Design review: a minibinder against the HTH gntR-type domain of a Streptosporangiales protein

The binder covered a mostly helical face of the target, rich in basic and polar side chains, and reached from there onto a neighboring strand and loop. The target was an HTH gntR-type domain-containing protein from Streptosporangiales, a family whose domains typically bind DNA. The binder was a 78-residue minibinder. Every structure and every binding effect described here was computed, not measured, and whether any of these designs really binds is unknown.

Target sequence: MPRWVQVYEILKEQIESGELAPGDQVPSVLRLQQMYGIATATGQKVHRALRQDGLIRTEPGMGSFVVDRAG
Starting binder sequence: NLFPPADAEDYTLEELRRNRRIERLLPRAERRLERARRAGDREASARAARVVRRAGGYYYSGEPEAALAELERFLAQQ

Computed backbone of the complex, before any changes:
């Protein structure tokens, strides 16, 4: 399992469990590098995957945040 | 390397080159911001600060292509 997938799954579980609640800021790529020892490019891939799957949204200059679900 | 990053297989040479380019361009935008601040040019300072903040945000939020586009557009104004 690629390292980026391992980190992606950790964050996805935190979002789905509510540990990271809607509106919470997701750890930045820099923070992910510090937490998991991954390269910047790997952390960028993690954020991209979370965003493509609708789990986070990015506000330029502000960060990435857990998406508020409808309902 | 004798100890390559554990995630070396997670990215391509092109992704590294793109990131390296962003890391070369961002200081140039920061220097424009500093020059504008020193000159007391409030509008130029605000424009440069927005670019620096947005490009950094894109870069560390998994949108490096947008970071590069922001920086290239801004710096092409010479």
């Amino acid at each position: 399992m690629p390292r980026w997938v391992q980190v992606y799954e950790i964050l996805k579980e935190q979002i789905e469990s509510g540990e990271l609640a809607p509106g919470d800021q997701v750890p930045s790529v820099l923070r992910l590098q510090q937490m998991y020892g991954i390269a910047t490019a790997t952390g960028q891939k993690v954020h991209r995957a979370l965003r493509q799957d609708g789990l986070i949204r990015t506000e330029p200059g502000m960060g990435s945040f857990v998406v508020d679900r409808a309902g | 390397n004798l100890f390559p990053p554990a995630d070396a297989e997670d990215y391509t040479l092109e992704e590294l080159r793109r990131n390296r380019r962003i890391e070369r361009l961002l200081p140039r935008a920061e220097r424009r911001l500093e020059r504008a601040r020193r000159a007391g040019d409030r509008e130029a300072s605000a424009r440069a600060a927005r670019v620096v903040r947005r490009a950094g945000g894109y870069y560390y939020s998994g949108e490096p292509e947008a970071a590069l586009a922001e920086l290239e557009r801004f710096l092409a104004q010479q």

In the starting model, the binder's first loop and first helix faced the target's Arg3, Trp4 and the helical stretch from Thr40 to Arg48. There, binder Asp7, Asp10, Glu15 and Glu65 sat among basic target residues, while binder Arg18 and Asn19 hydrogen-bonded to target Gln44. The end of the binder's second helix, Tyr58 to Ser61, and the loop after it ran past the target's Val29, Leu30, Arg51 and Pro60. Each trial below was built on the incumbent, the best design so far, and compared with it.

Trial 1 was Ser61→Tyr, and the interface with the target after this substitution was plausibly less stable. Ser61, at the end of helix 2, had offered only a backbone hydrogen bond to target Arg51. Tyr61 kept that, hydrogen-bonded to target Gln25 and lay against Ser28, His47, Gly63 and Ser64, while neighboring Tyr60 lost its contact with Val29. The bulky ring perhaps cost more than its new contacts returned. The starting design remained the incumbent.

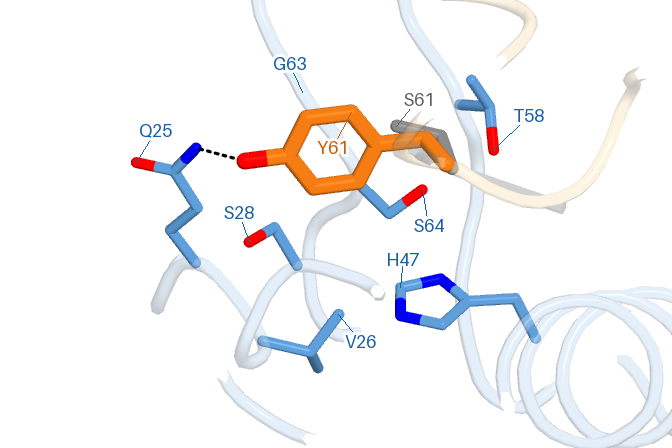
Close-up of Ser61→Tyr, with the old side chain in gray, the new one in orange and target residues, including Gln25, Ser28, His47 and Ser64, in blue. Only one of the repeated predictions is pictured each time, with dashes for its possible hydrogen bonds; only those that persist from model to model count as bonds in the text.

Trial 2 was Asp10→Gln/Glu15→His/Asn19→Phe/Glu65→Ile, a variant expected to bind the target far less tightly than the incumbent. Asp10's side chain had hydrogen-bonded to the backbone of target Arg3 and Trp4, Glu15 and Glu65 had formed salt bridges with Lys45 and Arg48, and Asn19 had hydrogen-bonded to Gln44. The model could not place the variant reliably, so its new contacts cannot be read. Removing three acids from a basic surface probably hurt, but the shares cannot be separated. The incumbent stood.

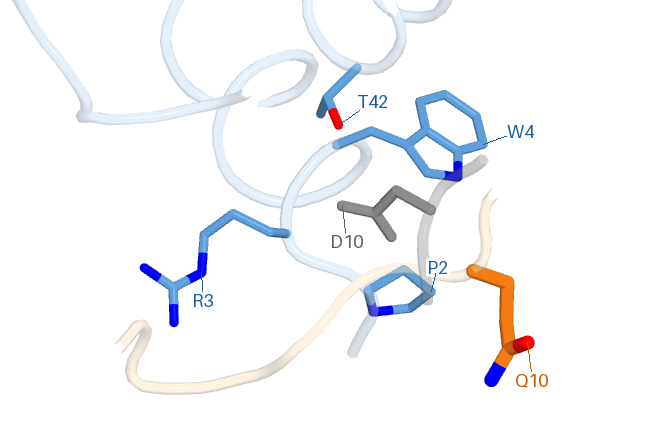
Close-up of Asp10→Gln, laid onto the earlier design's pose, near target Arg3, Trp4 and Thr42.

Trial 3 was Asp7→Gly/Tyr11→Val/Ser61→Gln/Glu63→Asp, and predicted affinity for this variant went down sharply. In the first loop, Asp7's side chain had hydrogen-bonded to target Thr42 and to the backbone of Ala39, and Tyr11 had rested on Ala39 and Ala41. Glu63, in the loop after helix 2, had lain along Arg51. Again no dependable placement emerged. Glycine has no side chain to replace Asp7's bonds, a likely contributor, though the four changes came together. The incumbent was unchanged.

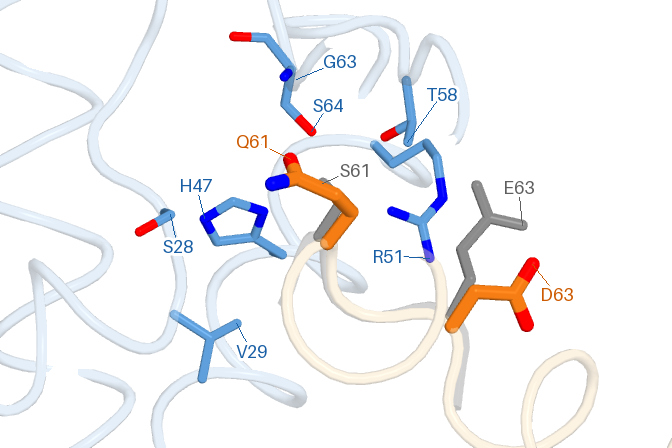
Close-up of Ser61→Gln and Glu63→Asp, near target His47, Arg51, Thr58 and Ser64.

Trial 4 was Asp10→Ser/Tyr11→His/Glu63→Met/Glu65→Arg; with these substitutions, the binder's engagement with the target would likely be severely impaired. The group replaced Asp10's contacts with Arg3 and Trp4, Tyr11's with the two alanines, Glu63's with Arg51 and Glu65's salt bridge with Arg48. The variant's position was too uncertain to interpret. Arg65 would have put like charge near Arg48, one plausible problem among four changes. None was carried forward.

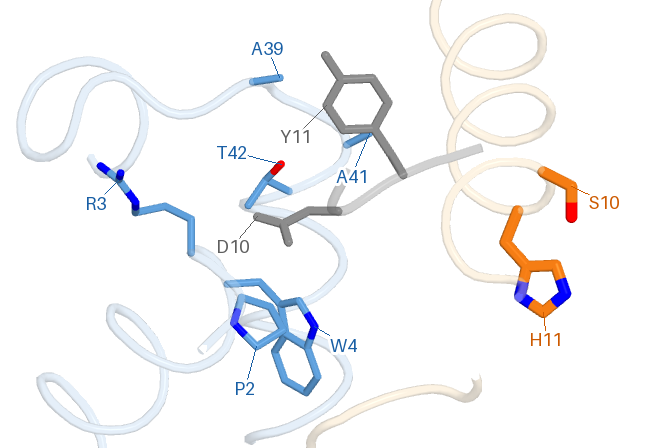
Close-up of Asp10→Ser and Tyr11→His, laid onto the earlier design's pose, near target Arg3, Trp4, Ala39 and Ala41.

Trial 5 was Glu15→Trp alone, and in the computed ranking it rendered the binder far less sticky toward the target. Glu15, on helix 1, had paired with the oppositely charged Lys45 of the target. Tryptophan is large and uncharged, so it could not keep that salt bridge, which may be why the model lost a reliable placement. Glu15 stayed in the incumbent.

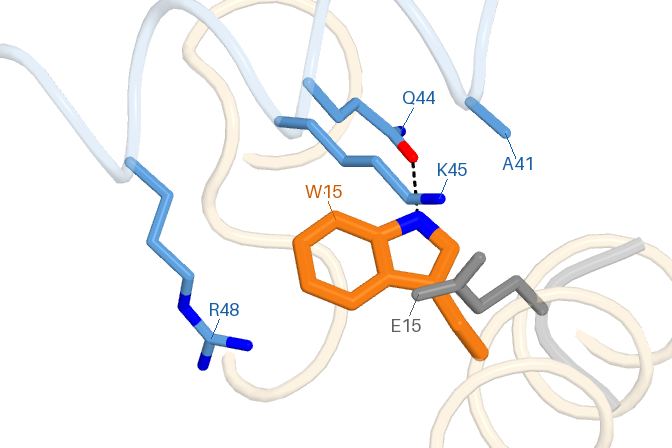
Close-up of Glu15→Trp, near target Gln44, Lys45 and Arg48.

Trial 6 was Glu63→Met alone, and our model suggested that it enhanced recognition of the target. Glu63 had lain against target Arg51 without a recorded salt bridge. Met63 kept that contact and added one with Thr58, on a target strand. The gain plausibly came from this extra nonpolar contact. Met63 was carried forward in a new incumbent.

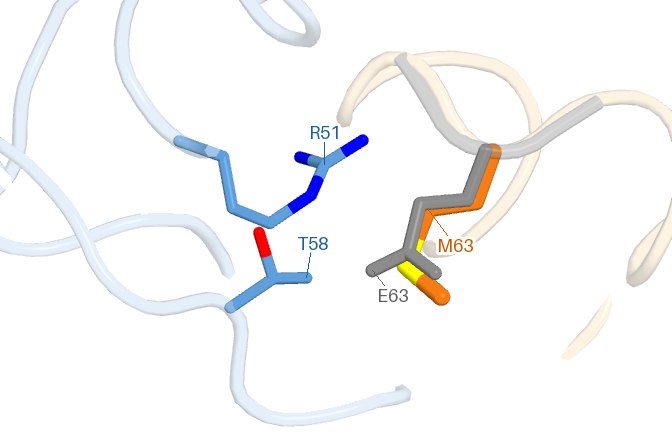
Close-up of Glu63→Met, near target Arg51 and Thr58.

Trial 7 was Glu23→Ala/Arg54→Lys/Tyr59→Phe/Pro64→Glu, and the interface with the target after these substitutions was plausibly far less stable. Glu23 had made no lasting contact and Arg54 only a marginal one with target Pro60 and Gly61. Tyr59, on helix 2, had rested on Thr40 and given a backbone hydrogen bond to Gln44; Pro64, at the start of helix 3, had also touched Gln44. With no trustworthy placement for the variant, the contacts do not show which change mattered. The Met63 design stayed the incumbent.

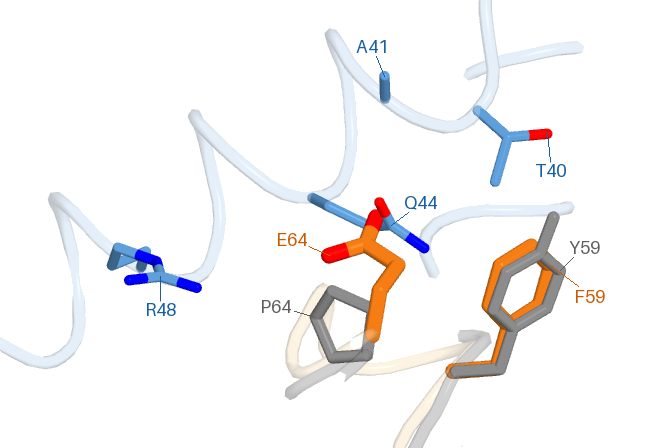
Close-up of Tyr59→Phe and Pro64→Glu, laid onto the earlier design's pose, near target Thr40 and Gln44.

Trial 8 was Asp7→Val/Tyr11→His/Glu15→Lys/Pro64→Ala, a variant expected to bind the target far less tightly than the incumbent. Asp7 and Tyr11 still held their loop contacts before the change, Pro64 still met Gln44, and Glu15 was only marginally near Lys45. The model gave no reliable position afterward. Valine's side chain cannot hydrogen-bond as Asp7's did, which probably contributed, but the group hides each share. The incumbent was kept.

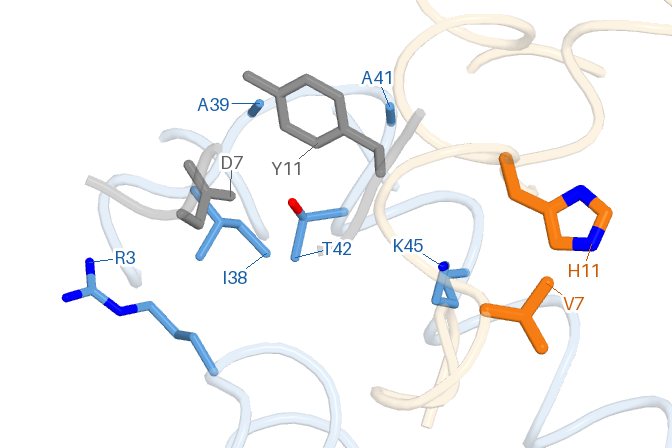
Close-up of Asp7→Val and Tyr11→His, laid onto the earlier design's pose, near target Arg3, Ala39, Ala41 and Thr42.

Trial 9 was Asp7→Ala/Arg18→His/Arg54→His/Tyr60→Arg, and predicted affinity for this variant went down sharply. Ala7 and His18 made no lasting contacts, so Asp7's bonds and Arg18's hydrogen bond to Gln44 were gone. Arg60 kept Tyr60's backbone-to-backbone bond with target Val29 but touched only Leu30 with its side chain, and His54 stayed marginal. Asp10 lost its bonds to Trp4 and Lys45. New bonds from Asn19 to Thr40 and Ser61 to Ser64 evidently did not compensate. Losing Asp7's polar side chain is a likely factor, not an isolated one. The incumbent held.

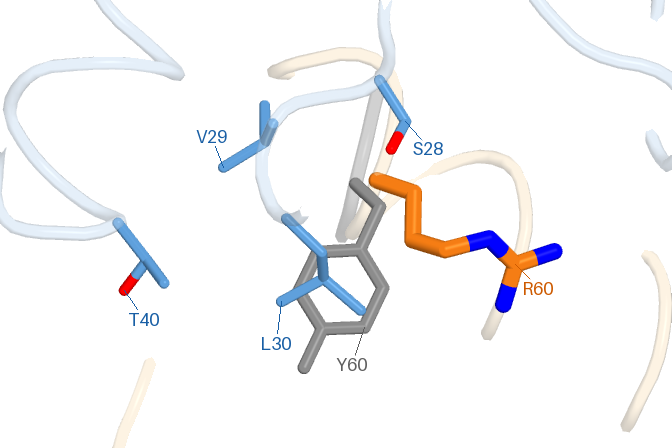
Close-up of Tyr60→Arg, near target Val29, Leu30 and Thr40.

Trial 10 was Asp7→Asn/Asp10→Gln/Gly57→Ala/Glu65→Arg; with these substitutions, the binder's engagement with the target would likely be severely impaired. The binder moved on the target, and residues 7, 10 and 65 all lost their contacts, including Glu65's salt bridge with Arg48. Arg18 also let go of Gln44. Ala57, on helix 2, gained a small contact with Gly61. Asparagine and glutamine are polar but uncharged, so lost negative charge may have mattered, with Arg65 as a confounder. The incumbent was unchanged.

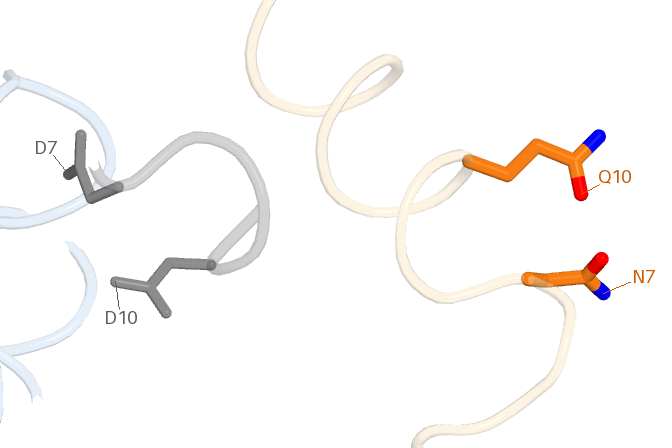
Close-up of Asp10→Gln and Asp7→Asn, with the old binder laid onto the new pose and no target residue close enough to be drawn.

Trial 11 was Ser61→Ile alone, and in the computed ranking it rendered the binder far less sticky toward the target. Ile61 kept the backbone bond to Arg51, added one to His47 and touched Thr58 and Gly63. Those contacts alone do not explain so large a drop. One possibility is that a greasy side chain that cannot hydrogen-bond suits this polar patch poorly. Ser61 remained in the incumbent.

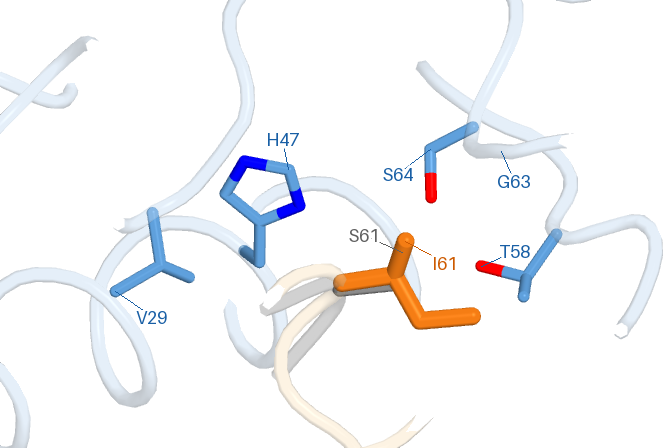
Close-up of Ser61→Ile, near target His47, Thr58, Gly63 and Ser64.

Trial 12 was Leu16→Glu/Arg50→His/Arg54→Val/Ser61→His, and our model suggested that it did not noticeably affect recognition of the target. Residues 16 and 50 made no lasting contact before or after, and 54 stayed marginal. His61 kept the backbone bond to Arg51, touched Ser28, His47, Thr58, Gly63 and Ser64, and hydrogen-bonded to Ser64's side chain and backbone. Why this brought no predicted gain is unclear from the contacts. None of the four was carried forward.

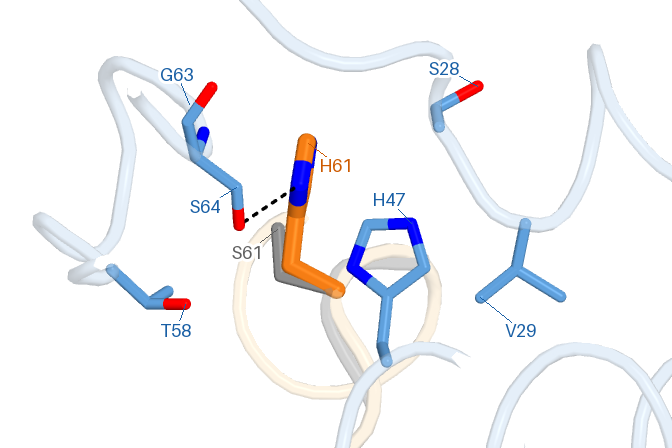
Close-up of Ser61→His, near target Ser28, His47, Thr58 and Ser64.

Trial 13 was Asn1→Ser/Tyr60→Asn/Ser61→Asn/Ala67→Ser, and the interface with the target after these substitutions was plausibly more stable. Asn60 kept the backbone pairing with Val29 and exchanged Tyr60's ring contacts for a side-chain hydrogen bond to Leu30's backbone. Asn61 kept the backbone bond to Arg51, touched Thr58 and Gly63, and hydrogen-bonded to Ser64's side chain and backbone. Asn19 and Tyr59 both gained bonds to Thr40. Small polar side chains probably suited this edge, though credit cannot be divided; residues 1 and 67 made no lasting contact. All four joined Met63 in the new incumbent.

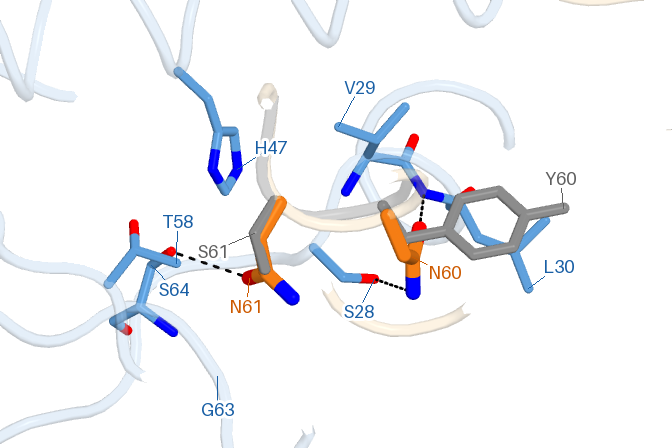
Close-up of Ser61→Asn and Tyr60→Asn, near target Val29, Leu30, Thr58 and Ser64.

Trial 14 was Arg53→Leu alone, a variant expected to bind the target about as well as the incumbent. Arg53, on helix 2, had rested on target Gly61, and Leu53 did the same. Glycine offers no charge to pair with, so the arginine's charge was probably of little use here. Arg53 stayed.

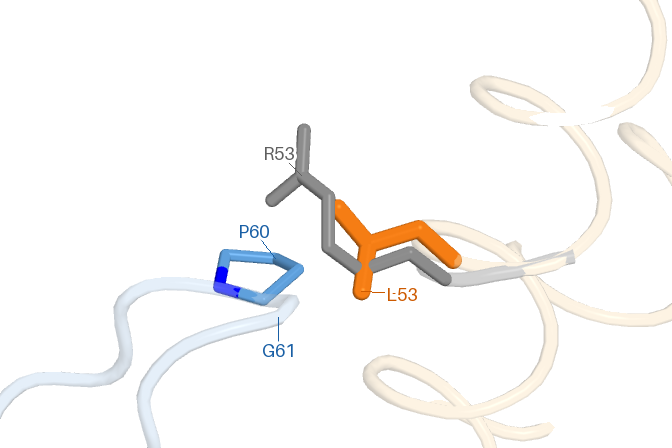
Close-up of Arg53→Leu, near target Pro60 and Gly61.

Trial 15 was Arg54→Glu/Tyr59→Trp/Asn61→His/Gly62→Asp, and predicted affinity for this variant went down sharply. Arg54 had no lasting contact, but Tyr59 had hydrogen-bonded to Thr40, Asn61 to Ser64, and Gly62's backbone to Arg51. No dependable placement was found. Tryptophan lacks tyrosine's hydroxyl, so the Thr40 bond may have been one loss, but the cause cannot be assigned. The incumbent stood.

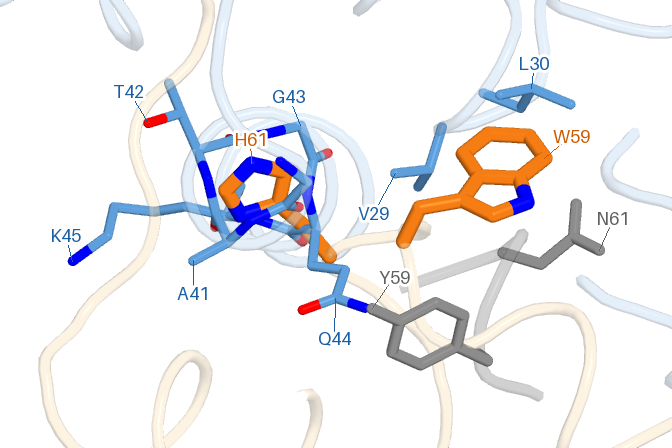
Close-up of Asn61→His and Tyr59→Trp, laid onto the earlier design's pose, near target Val29, Thr40 and Gln44.

Trial 16 was Arg54→Val alone; with this substitution, the binder's engagement with the target would likely be preserved. Residue 54 made no lasting contact either way, which plausibly explains the indifference, and the only change was Arg18 drifting back near the like-charged Arg48. Arg54 was retained.

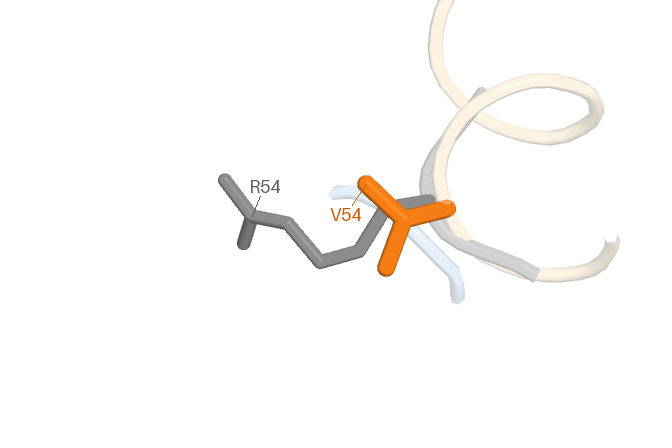
Close-up of Arg54→Val, with no target residue close enough to be drawn.

Trial 17 was Arg18→Tyr alone, and in the computed ranking it rendered the binder far less sticky toward the target. Arg18, on helix 1, had hydrogen-bonded to Gln44; Tyr18 made no lasting contact. Glu15 regained its salt bridge with Lys45, yet this did not rescue the prediction. Loss of the Gln44 bond is the likeliest reason. Arg18 was kept.

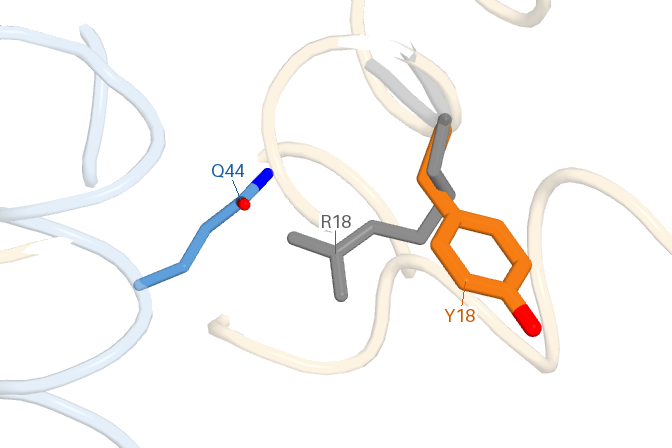
Close-up of Arg18→Tyr, near target Gln44.

Trial 18 was Asp7→Met alone, and our model suggested that it strongly hindered recognition of the target. Asp7's bonds to Thr42 and Ala39's backbone disappeared, leaving Met7 with a glancing contact to Arg3. Asn19 and Tyr59 also lost their bonds to Thr40, while Glu15 regained its salt bridge with Lys45. Methionine's side chain could not replace the aspartate's charge or hydrogen bonds, which probably accounts for much of the drop. Asp7 stayed.

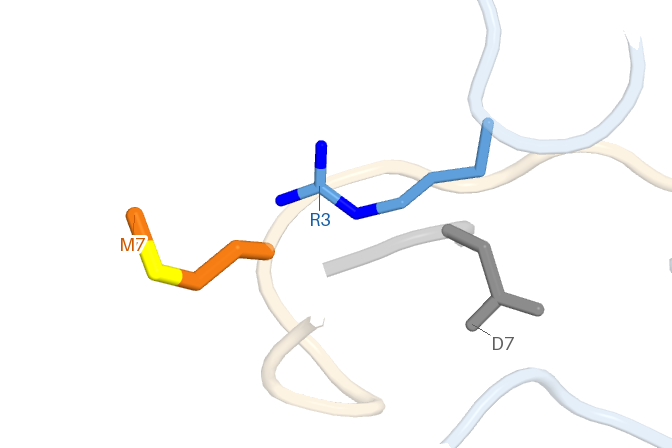
Close-up of Asp7→Met, with the old binder laid onto the new pose, near target Arg3.

The overall best was therefore the incumbent from trial 13, carrying Asn1→Ser, Tyr60→Asn, Ser61→Asn, Glu63→Met and Ala67→Ser. It was predicted to bind far better than the starting design, with a confidently modeled interface.

Final binder sequence: SLFPPADAEDYTLEELRRNRRIERLLPRAERRLERARRAGDREASARAARVVRRAGGYYNNGMPEASLAELERFLAQQ

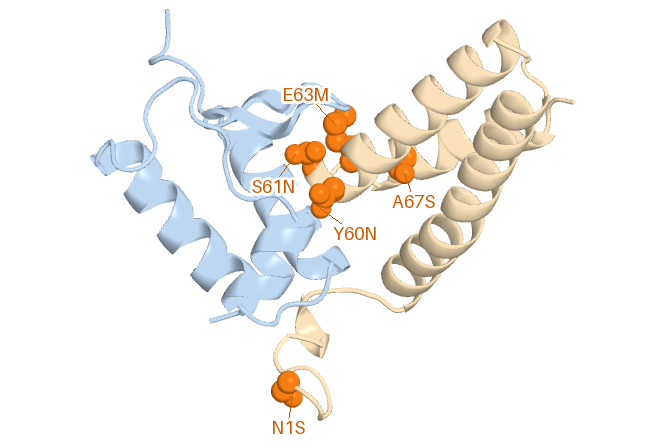
The whole final complex, with the target in pale blue, the binder in pale orange and the side chains that differ from the start as orange spheres.

For this target, the predictions favored an acid at binder position 7, meeting Thr42 and the backbone of Ala39. Methionine alone was far worse there, and glycine, valine, alanine and asparagine each appeared only in groups that failed. Asp10 and Tyr11 looked worth keeping for their contacts around Arg3, Trp4 and the alanines, but they were tested only in groups. On helix 1, the predictions favored Arg18 for its bond to Gln44 and an acid at 15, although Glu15's salt bridge came and went and was absent from the final model. Tyr59, Gly62, Pro64 and Glu65 were best left alone on weaker, grouped evidence.

At the far edge, asparagine at 60 and 61 was favored as a pair, facing Leu30's backbone and Ser64. Position 61 fared badly with lone tyrosine or isoleucine, while histidine there gave mixed results in groups. Position 63 favored methionine, the one gain isolated to a single substitution. Positions 53 and 54 tolerated leucine and valine respectively, so they offer room for change. What to avoid, on these predictions, is giving up the acid at 7, putting bulky or greasy side chains at 61, and trading away the polar contacts with Gln44 and Thr42 for nonpolar bulk.